# Antibody Fv variants against a HicB-like antitoxin

Target, a HicB-like antitoxin domain-containing protein: MYIKFESYFDGNYWCARGIGVDIFTQGKSLDELMSNIQEAVELHYEDELERGESITILTLQEYEVRSHARAASC

Starting Fv: VH: QVQLVQSGAEVKKPGSSVKVSCKASGYSFSVSGISWVRQAPGQGLEWIGGIATYRDKTNYNAKFQGRVTITVDKSTTTAYMELSSLRSEDTAVYFCARLSFRSAGYVFDVWGQGTTVTVSS VL: DIQMTQSPSSLSASVGDRVTITCKASQSIHEALAWYQQKPGKAPKFLIYAADKLHSGVPDRFSGSGSGTDFTLTISSLQPEDFATYFCQQSFTTPYTFGQGTKLEIK

Predicted starting complex, target first:
Amino acid sequence: MYIKFESYFDGNYWCARGIGVDIFTQGKSLDELMSNIQEAVELHYEDELERGESITILTLQEYEVRSHARAASC
Amino acid sequence: QVQLVQSGAEVKKPGSSVKVSCKASGYSFSVSGISWVRQAPGQGLEWIGGIATYRDKTNYNAKFQGRVTITVDKSTTTAYMELSSLRSEDTAVYFCARLSFRSAGYVFDVWGQGTTVTVSS
Amino acid sequence: DIQMTQSPSSLSASVGDRVTITCKASQSIHEALAWYQQKPGKAPKFLIYAADKLHSGVPDRFSGSGSGTDFTLTISSLQPEDFATYFCQQSFTTPYTFGQGTKLEIK
């Protein structure tokens, strides 16, 4: 089964919110976030994993790449 | 019915060790987590550590600085917590609890009955 | 470590009263807060997760609210079985930490 997350940086923590599933978690780094997503999914889907189902985690991350150009009138 | 049943009360001398057992039933032990929480007389709750049974991954409160070992035996669906170098301030009721994840956090949704450990001369 | 501070430490109330218990975190924990009820000589009983969501089988007179650092447990009409000690717990970061407890006594 596929479990999807939207991830983003809130200014202090990397956050992830499940898409179509009620899971929210966070980490101080992307590596910590990914570890915490995995743990949350494992505990949330305990029964499915017991039945031998596998879970694929899909994450969508947004990054802003800022322009080097300055507005003349800003 | 989900249950966690703990071993009986212990009286220990300072400097010794104690090992408390927690027998799980009524759910899939191999894909869950177990944590240990203690409560000194008249005090609040203190998280000691836990184990993600699926991965055999432990996580400890740094306060217990290498004095605690948490293990599982999947064949008997039993978790263990061993606390060494006991002191009088380790006198407490020790609980095991099932770790679950609910929405935005981890919770302890099922608790054992508690094991009283008394450390005295 | 994240410190969880509850107030009041104790509270006297009558059956039928509305009571409010607060919990304050030393840093933002978003919604990673749970509430537990403990009666003397018993293990804690899980009540509320994610700050405001009731566990299955918990009476709807219990409610939680809050986000960030300030959280509230409310009992809208106190029943005899609600006299107990209440704890909040954060799970935003390890070590997981509990508030000091609020003892709710019969008046």
């Amino acid at each position: 089964m596929y479990i999807k997350f939207e991830s983003y940086f809130d200014g202090n923590y990397w956050c992830a919110r499940g898409i179509g599933v009620d899971i929210f978690t966070q980490g101080k780094s992307l590596d910590e976030l990914m570890s915490n997503i995995q743990e949350a999914v494992e505990l949330h889907y305990e029964d499915e994993l017991e039945r031998g189902e596998s879970i694929t985690i899909l994450t969508l991350q947004e990054y802003e790449v800022r322009s080097h150009a300055r507005a003349a009138s800003c | 019915q989900v249950q966690l049943v703990q071993s009986g009360a212990e009286v220990k001398k300072p400097g010794s060790s104690v090992k408390v057992s927690c027998k799980a039933s009524g759910y899939s032990f191999s894909v869950s987590g177990i944590s240990w929480v203690r409560q000194a007389p008249g005090q609040g709750l203190e998280w000691i550590g836990g184990i993600a049974t699926y991965r055999d991954k432990t996580n400890y409160n740094a306060k217990f600085q290498g004095r605690v070992t948490i293990t599982v035996d999947k064949s008997t669906t039993t978790a263990y917590m061993e606390l060494s170098s006991l002191r009088s301030e380790d006198t407490a009721v020790y609980f095991c609890a099932r770790l679950s994840f609910r929405s935005a956090g981890y919770v302890f949704d099922v608790w054992g009955q508690g094991t009283t450990v008394t450390v005295s001369s | 470590d994240i410190q969880m501070t509850q107030s009041p430490s104790s509270l006297s109330a009558s059956v039928g009263d509305r009571v409010t218990i607060t919990c304050k975190a030393s840093q933002s924990i978003h919604e990673a807060l749970a509430w537990y009820q403990q009666k003397p000589g018993k293990a804690p009983k899980f009540l509320i997760y994610a700050a405001d969501k009731l566990h299955s089988g918990v009476p709807d007179r219990f409610s939680g609210s809050g986000s960030g650092t300030d959280f509230t447990l409310t009992i809208s009409s106190l029943q005899p079985e609600d006299f107990a000690t209440y704890f909040c717990q954060q799970s935003f970061t390890t070590p997981y930490t509990f508030g000091q407890g609020t003892k709710l006594e019969i008046k």

The site combined an acidic helical face (Glu39, Glu42, Glu46, Glu50), a hydrophobic patch (Ile23, Phe24, Ala40, Leu43) and a flank around Tyr13 and Gln26. VH covered the helical face and most of the patch, while VL met Phe24 and the flank.

Binder residues are marked VH or VL and numbered sequentially along each chain; unmarked residues are the target's. All structures, gains, losses and ties here were computed rather than measured. Each variant was compared with the template, meaning the best design up to that point.

## 1. VL His30 to Phe

Predicted binding for this variant fell below the template's. In CDR-L1, VL His30 had hydrogen-bonded to Asp10 and rested against Phe24. Phenylalanine keeps a ring but cannot make that bond, which may have mattered, although the variant could not be placed reliably on the target.

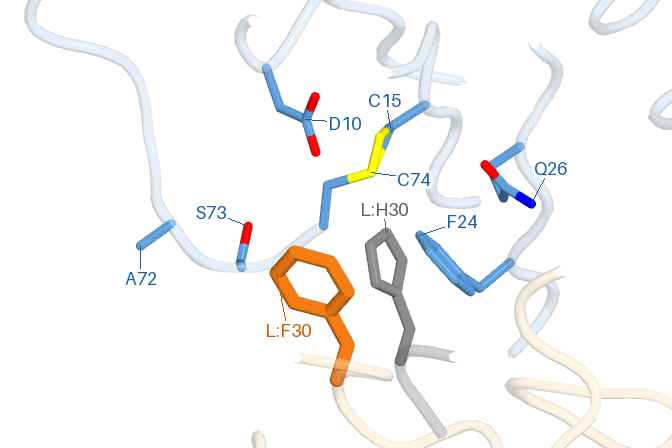
VL His30 to Phe, with the old side chain gray, the new one orange and target residues, including Asp10 and Phe24, blue. Each close-up shows one of several predicted models, with close polar atoms joined by dashes; only those that persist from model to model count as bonds in the text.

## 2. VH Tyr54 to Asn

Under this edit, the modelled interface became neither clearly stronger nor weaker, and the template stayed. The CDR-H2 tyrosine had lain against Glu42, while the asparagine's placement was uncertain. The tie suggested that the ring contributed little.

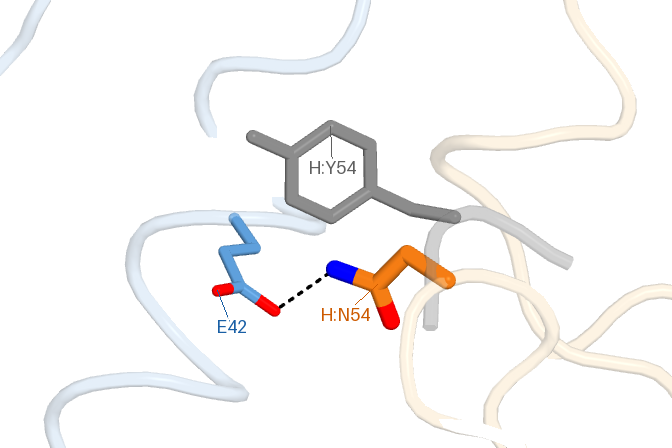
VH Tyr54 to Asn, beside target Glu42.

## 3. VH Val107 to Thr

Taking on threonine improved predicted binding, and the edit was carried forward. Neither residue made steady target contact from this CDR-H3 position, but VH Ser32 gained a hydrogen bond to Glu46. Replacing a methyl with a hydroxyl may have acted indirectly, by adjusting how the loops sat.

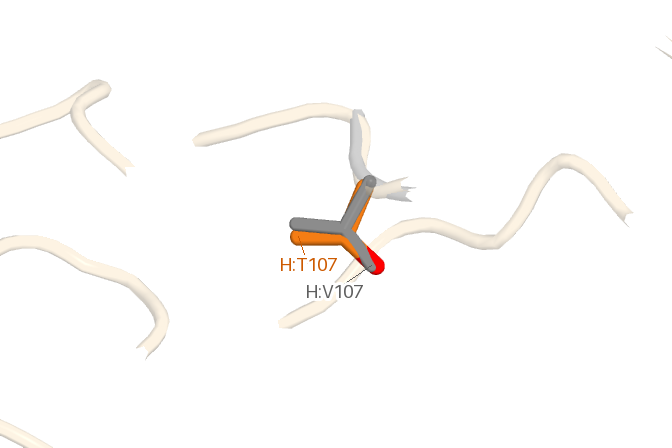
VH Val107 to Thr, with no target residue close enough to draw.

## 4. VL His30 to Phe

Examined on the updated template, this edit gave a large predicted loss. Here VL His30 had contacted Phe24 without the Asp10 bond, so losing that bond could not be the whole explanation. The variant again had no dependable bound geometry.

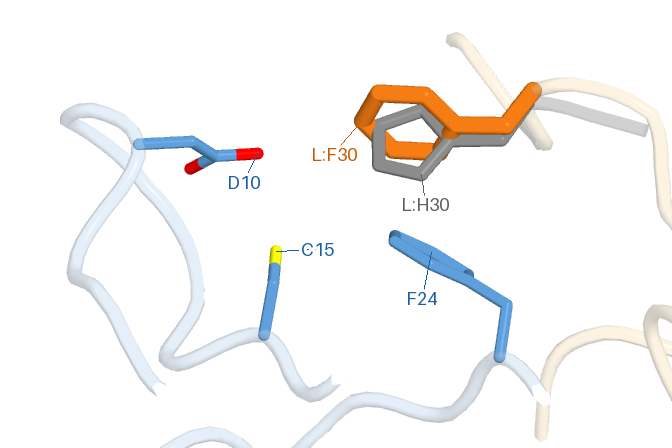
VL His30 to Phe, laid onto the earlier design's pose near target Asp10, Cys15 and Phe24.

## 5. VH Phe101 to Ser

With serine here, the computed interface became weaker. VH Phe101 had nestled among Ile23, Ala40 and Leu43, tying CDR-H3 to the hydrophobic patch. A small polar side chain probably could not fill that space, though the model left its position unresolved.

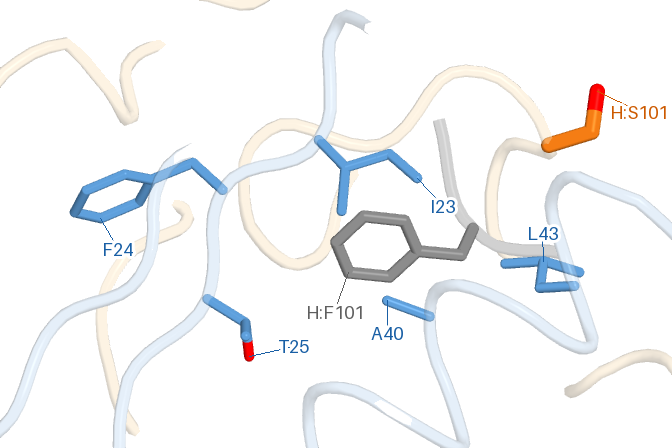
VH Phe101 to Ser, among target residues including Ile23, Ala40 and Leu43.

## 6. VH Tyr54 to Leu

Giving the binder leucine improved expected binding, and this variant became the template. Leucine lay against Glu42 as tyrosine had, while VH Arg55 lost its packing there. Given the earlier tie with asparagine, a compact nonpolar group may have best suited the glutamate's carbon stem.

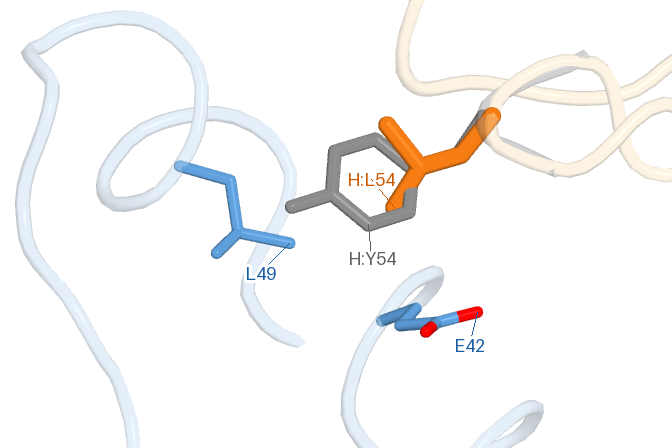
VH Tyr54 to Leu, near target Glu42 and Leu49.

## 7. VH Ser100 to Lys

Predicted binding for the lysine variant showed a gain, and the edit was kept. The serine had made no lasting target contact, whereas lysine formed a salt bridge with Glu46. Next door, VH Phe101 gained a backbone-to-backbone hydrogen bond with Leu43. A long, positive side chain plausibly let CDR-H3 reach an acid that serine could not.

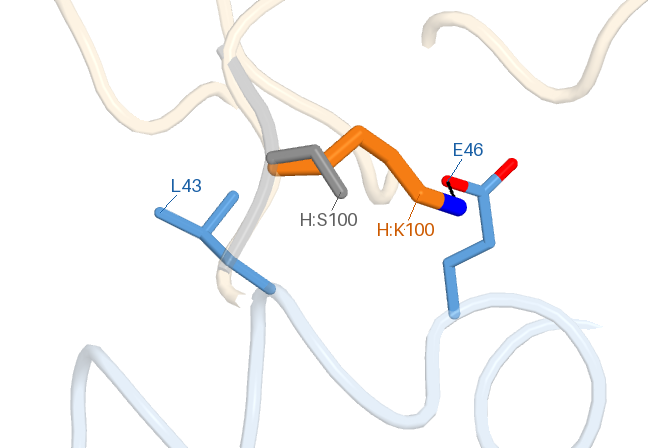
VH Ser100 to Lys, near target Leu43 and Glu46.

## 8. VH Arg55 to Asn and VL Lys53 to Asn

Under these edits, the modelled interface became far weaker. In this template, VH Arg55 had leaned on Gln38 and Glu42 and formed a salt bridge with the latter; asparagine only grazed Glu42. The bridge from VH Lys57 to Glu39 also disappeared, as did the faint contact between VL position 53 and Asp22. Removing positive charge opposite an acidic surface was the likely cost, but this variant could not apportion it between the edits.

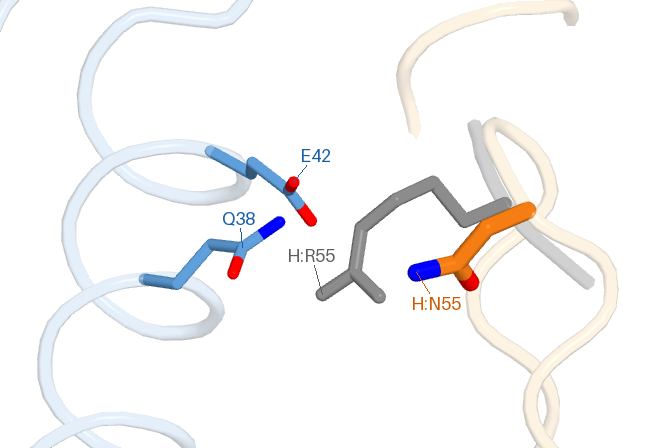
VH Arg55 to Asn, near target Gln38 and Glu42.

## 9. VH Ser103 to Glu

Taking on glutamate cost the binder predicted affinity. VH Ser103 had hydrogen-bonded to Asp22, whereas glutamate pressed its own negative charge against that acid, probably causing repulsion. The backbone bond with Phe24 survived, but hydrogen bonds from VH Ser28 to Glu50 and VH Lys57 to Ser35 were lost.

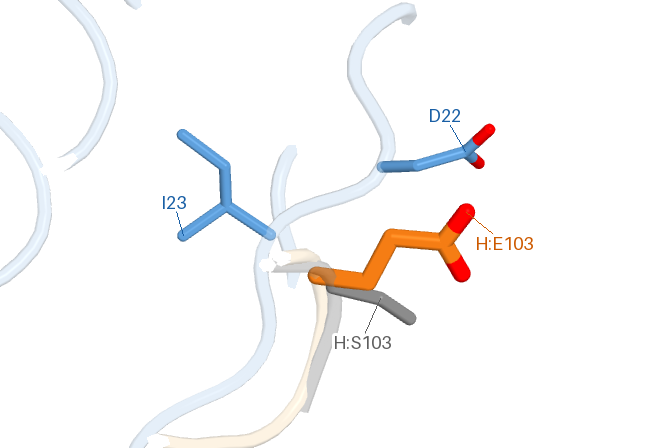
VH Ser103 to Glu, near target Asp22 and Ile23.

## 10. VH Ala104 to Leu

Computed binding for this variant fell far below the template's. Alanine had only brushed Phe24, while leucine sat firmly against it. VL Phe92 also gained contact with Phe24, and VL Thr93 a hydrogen bond to Gln26, but VH Phe101 lost its backbone bond with Leu43. The contacts did not readily explain so large a loss; the added bulk may have displaced CDR-H3.

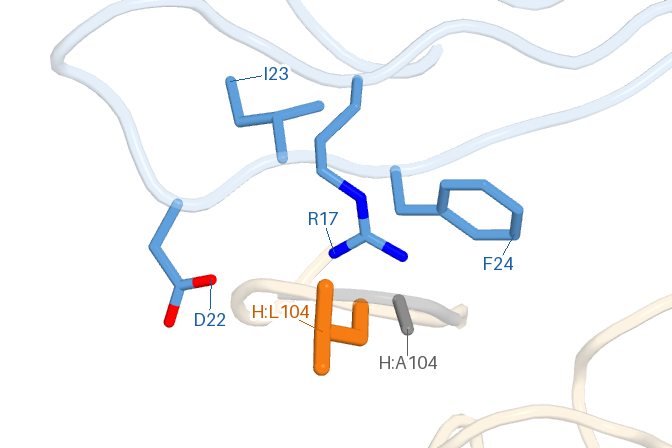
VH Ala104 to Leu, near target Arg17, Asp22, Ile23 and Phe24.

## 11. VH Leu99 to Val and VL Thr93 to Glu

Under this pair, the predicted interface became stronger, and both edits entered the template. The shorter VH Val99 gave up most of leucine's contact with Leu43. In CDR-L3, VL Glu93 hydrogen-bonded to Tyr13, which threonine had scarcely reached. VH Ser28 lost its bond to Glu50, and VH Arg55 its contact with Gln38. The new bond may have outweighed those losses, but neither edit was tested alone.

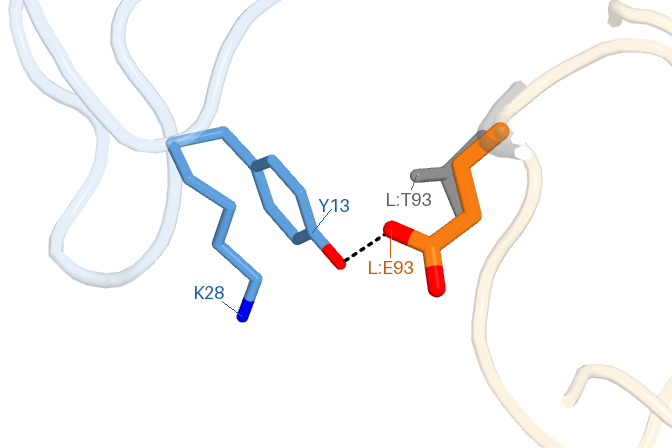
VL Thr93 to Glu, near target Tyr13 and Lys28.

## 12. VH Lys100 to Thr

Switching to threonine brought a large loss of expected binding. VH Lys100 had paired with Glu46, and threonine, like the original serine, is short and uncharged. Loss of that salt bridge was the likeliest cause, although no trustworthy bound structure emerged.

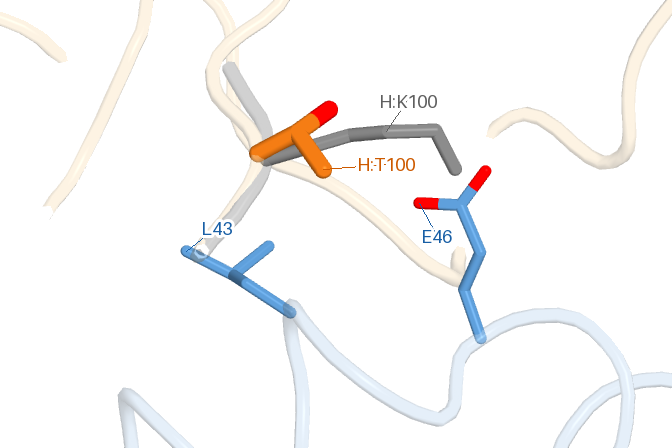
VH Lys100 to Thr, laid onto the earlier design's pose near target Leu43 and Glu46.

## 13. VH Lys57 to Tyr and VH Tyr106 to Arg

Predicted binding for this variant was far worse than the template's. VH Lys57 had provided a hydrogen bond to Ser35 and a salt bridge to Glu39, while VH Tyr106 had covered Glu39 and Leu43. Neither replacement could be positioned with confidence. The lost charge pair, the lost ring packing or both could have been responsible.

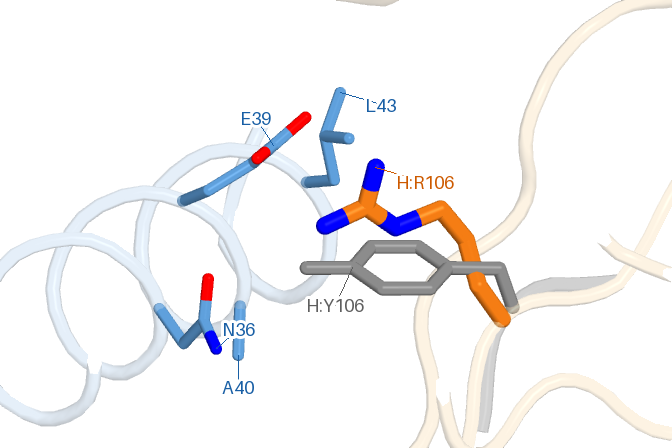
VH Tyr106 to Arg, laid onto the earlier design's pose near target Asn36, Glu39, Ala40 and Leu43.

## 14. VL His30 to Trp

With tryptophan, the modelled interface became weaker. It rested against Phe24 as histidine had, and VH Arg55 regained contact with Gln38, so the contacts did not account for the drop. Together with the phenylalanine variants, it suggested a preference for a smaller, more polar ring.

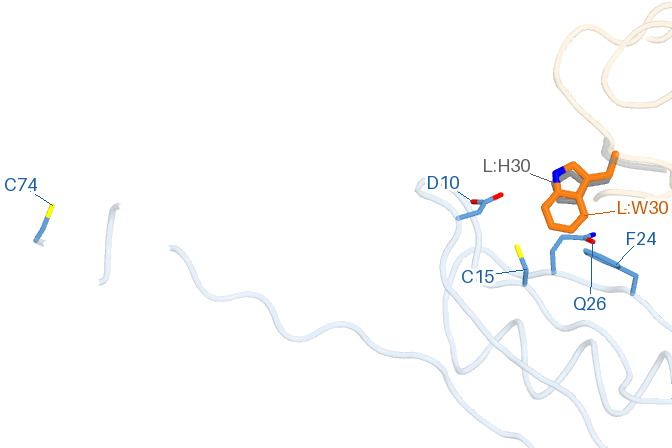
VL His30 to Trp, near target residues including Asp10, Phe24 and Gln26.

## 15. VH Arg55 to Asn

Adopting this edit alone reduced predicted binding. Arginine's salt bridge and packing with Glu42 gave way to a glancing contact, and VH Lys57 again lost its bridge to Glu39, though VH Val31 gained contact with Glu50. The arginine therefore mattered independently of VL Lys53, perhaps partly by holding CDR-H2 against the acidic face.

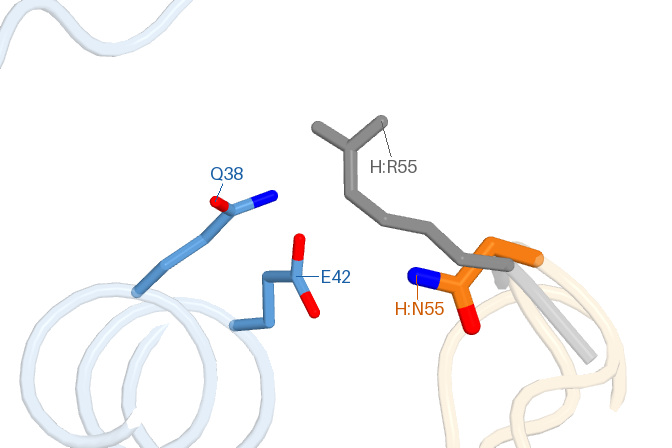
VH Arg55 to Asn, beside target Gln38 and Glu42.

## The best design and what this target wants

Variant 11 ranked best overall, carrying VH Tyr54 to Leu, VH Leu99 to Val, VH Ser100 to Lys, VH Val107 to Thr and VL Thr93 to Glu. Its predicted binding was far better than the start's, and its interface was modelled with moderate confidence.

Its sequence: VH: QVQLVQSGAEVKKPGSSVKVSCKASGYSFSVSGISWVRQAPGQGLEWIGGIATLRDKTNYNAKFQGRVTITVDKSTTTAYMELSSLRSEDTAVYFCARVKFRSAGYTFDVWGQGTTVTVSS VL: DIQMTQSPSSLSASVGDRVTITCKASQSIHEALAWYQQKPGKAPKFLIYAADKLHSGVPDRFSGSGSGTDFTLTISSLQPEDFATYFCQQSFETPYTFGQGTKLEIK

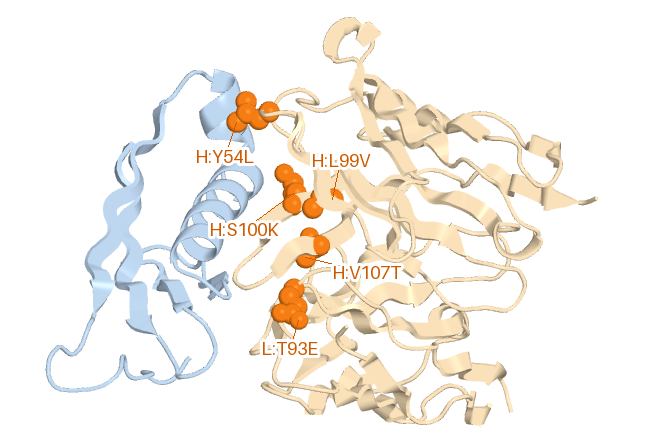
The whole final complex, with the target pale blue, the binder pale orange and side chains that differ from the start as orange spheres.

The predictions favored long, positive side chains opposite the acidic face: VH Lys100 at Glu46, VH Arg55 at Glu42 and probably VH Lys57 at Glu39. At the hydrophobic patch they favored an aromatic VH Phe101, probably supported by VH Tyr106, with small residues at VH 103 and 104 and histidine at VL 30. Leucine was preferred at VH 54 and threonine at VH 107, while VH Val99 and VL Glu93 were supported only as a pair.

They argued against stripping the salt bridges, placing an acid beside Asp22 or adding bulk around Phe24, even where the larger side chain made more contact.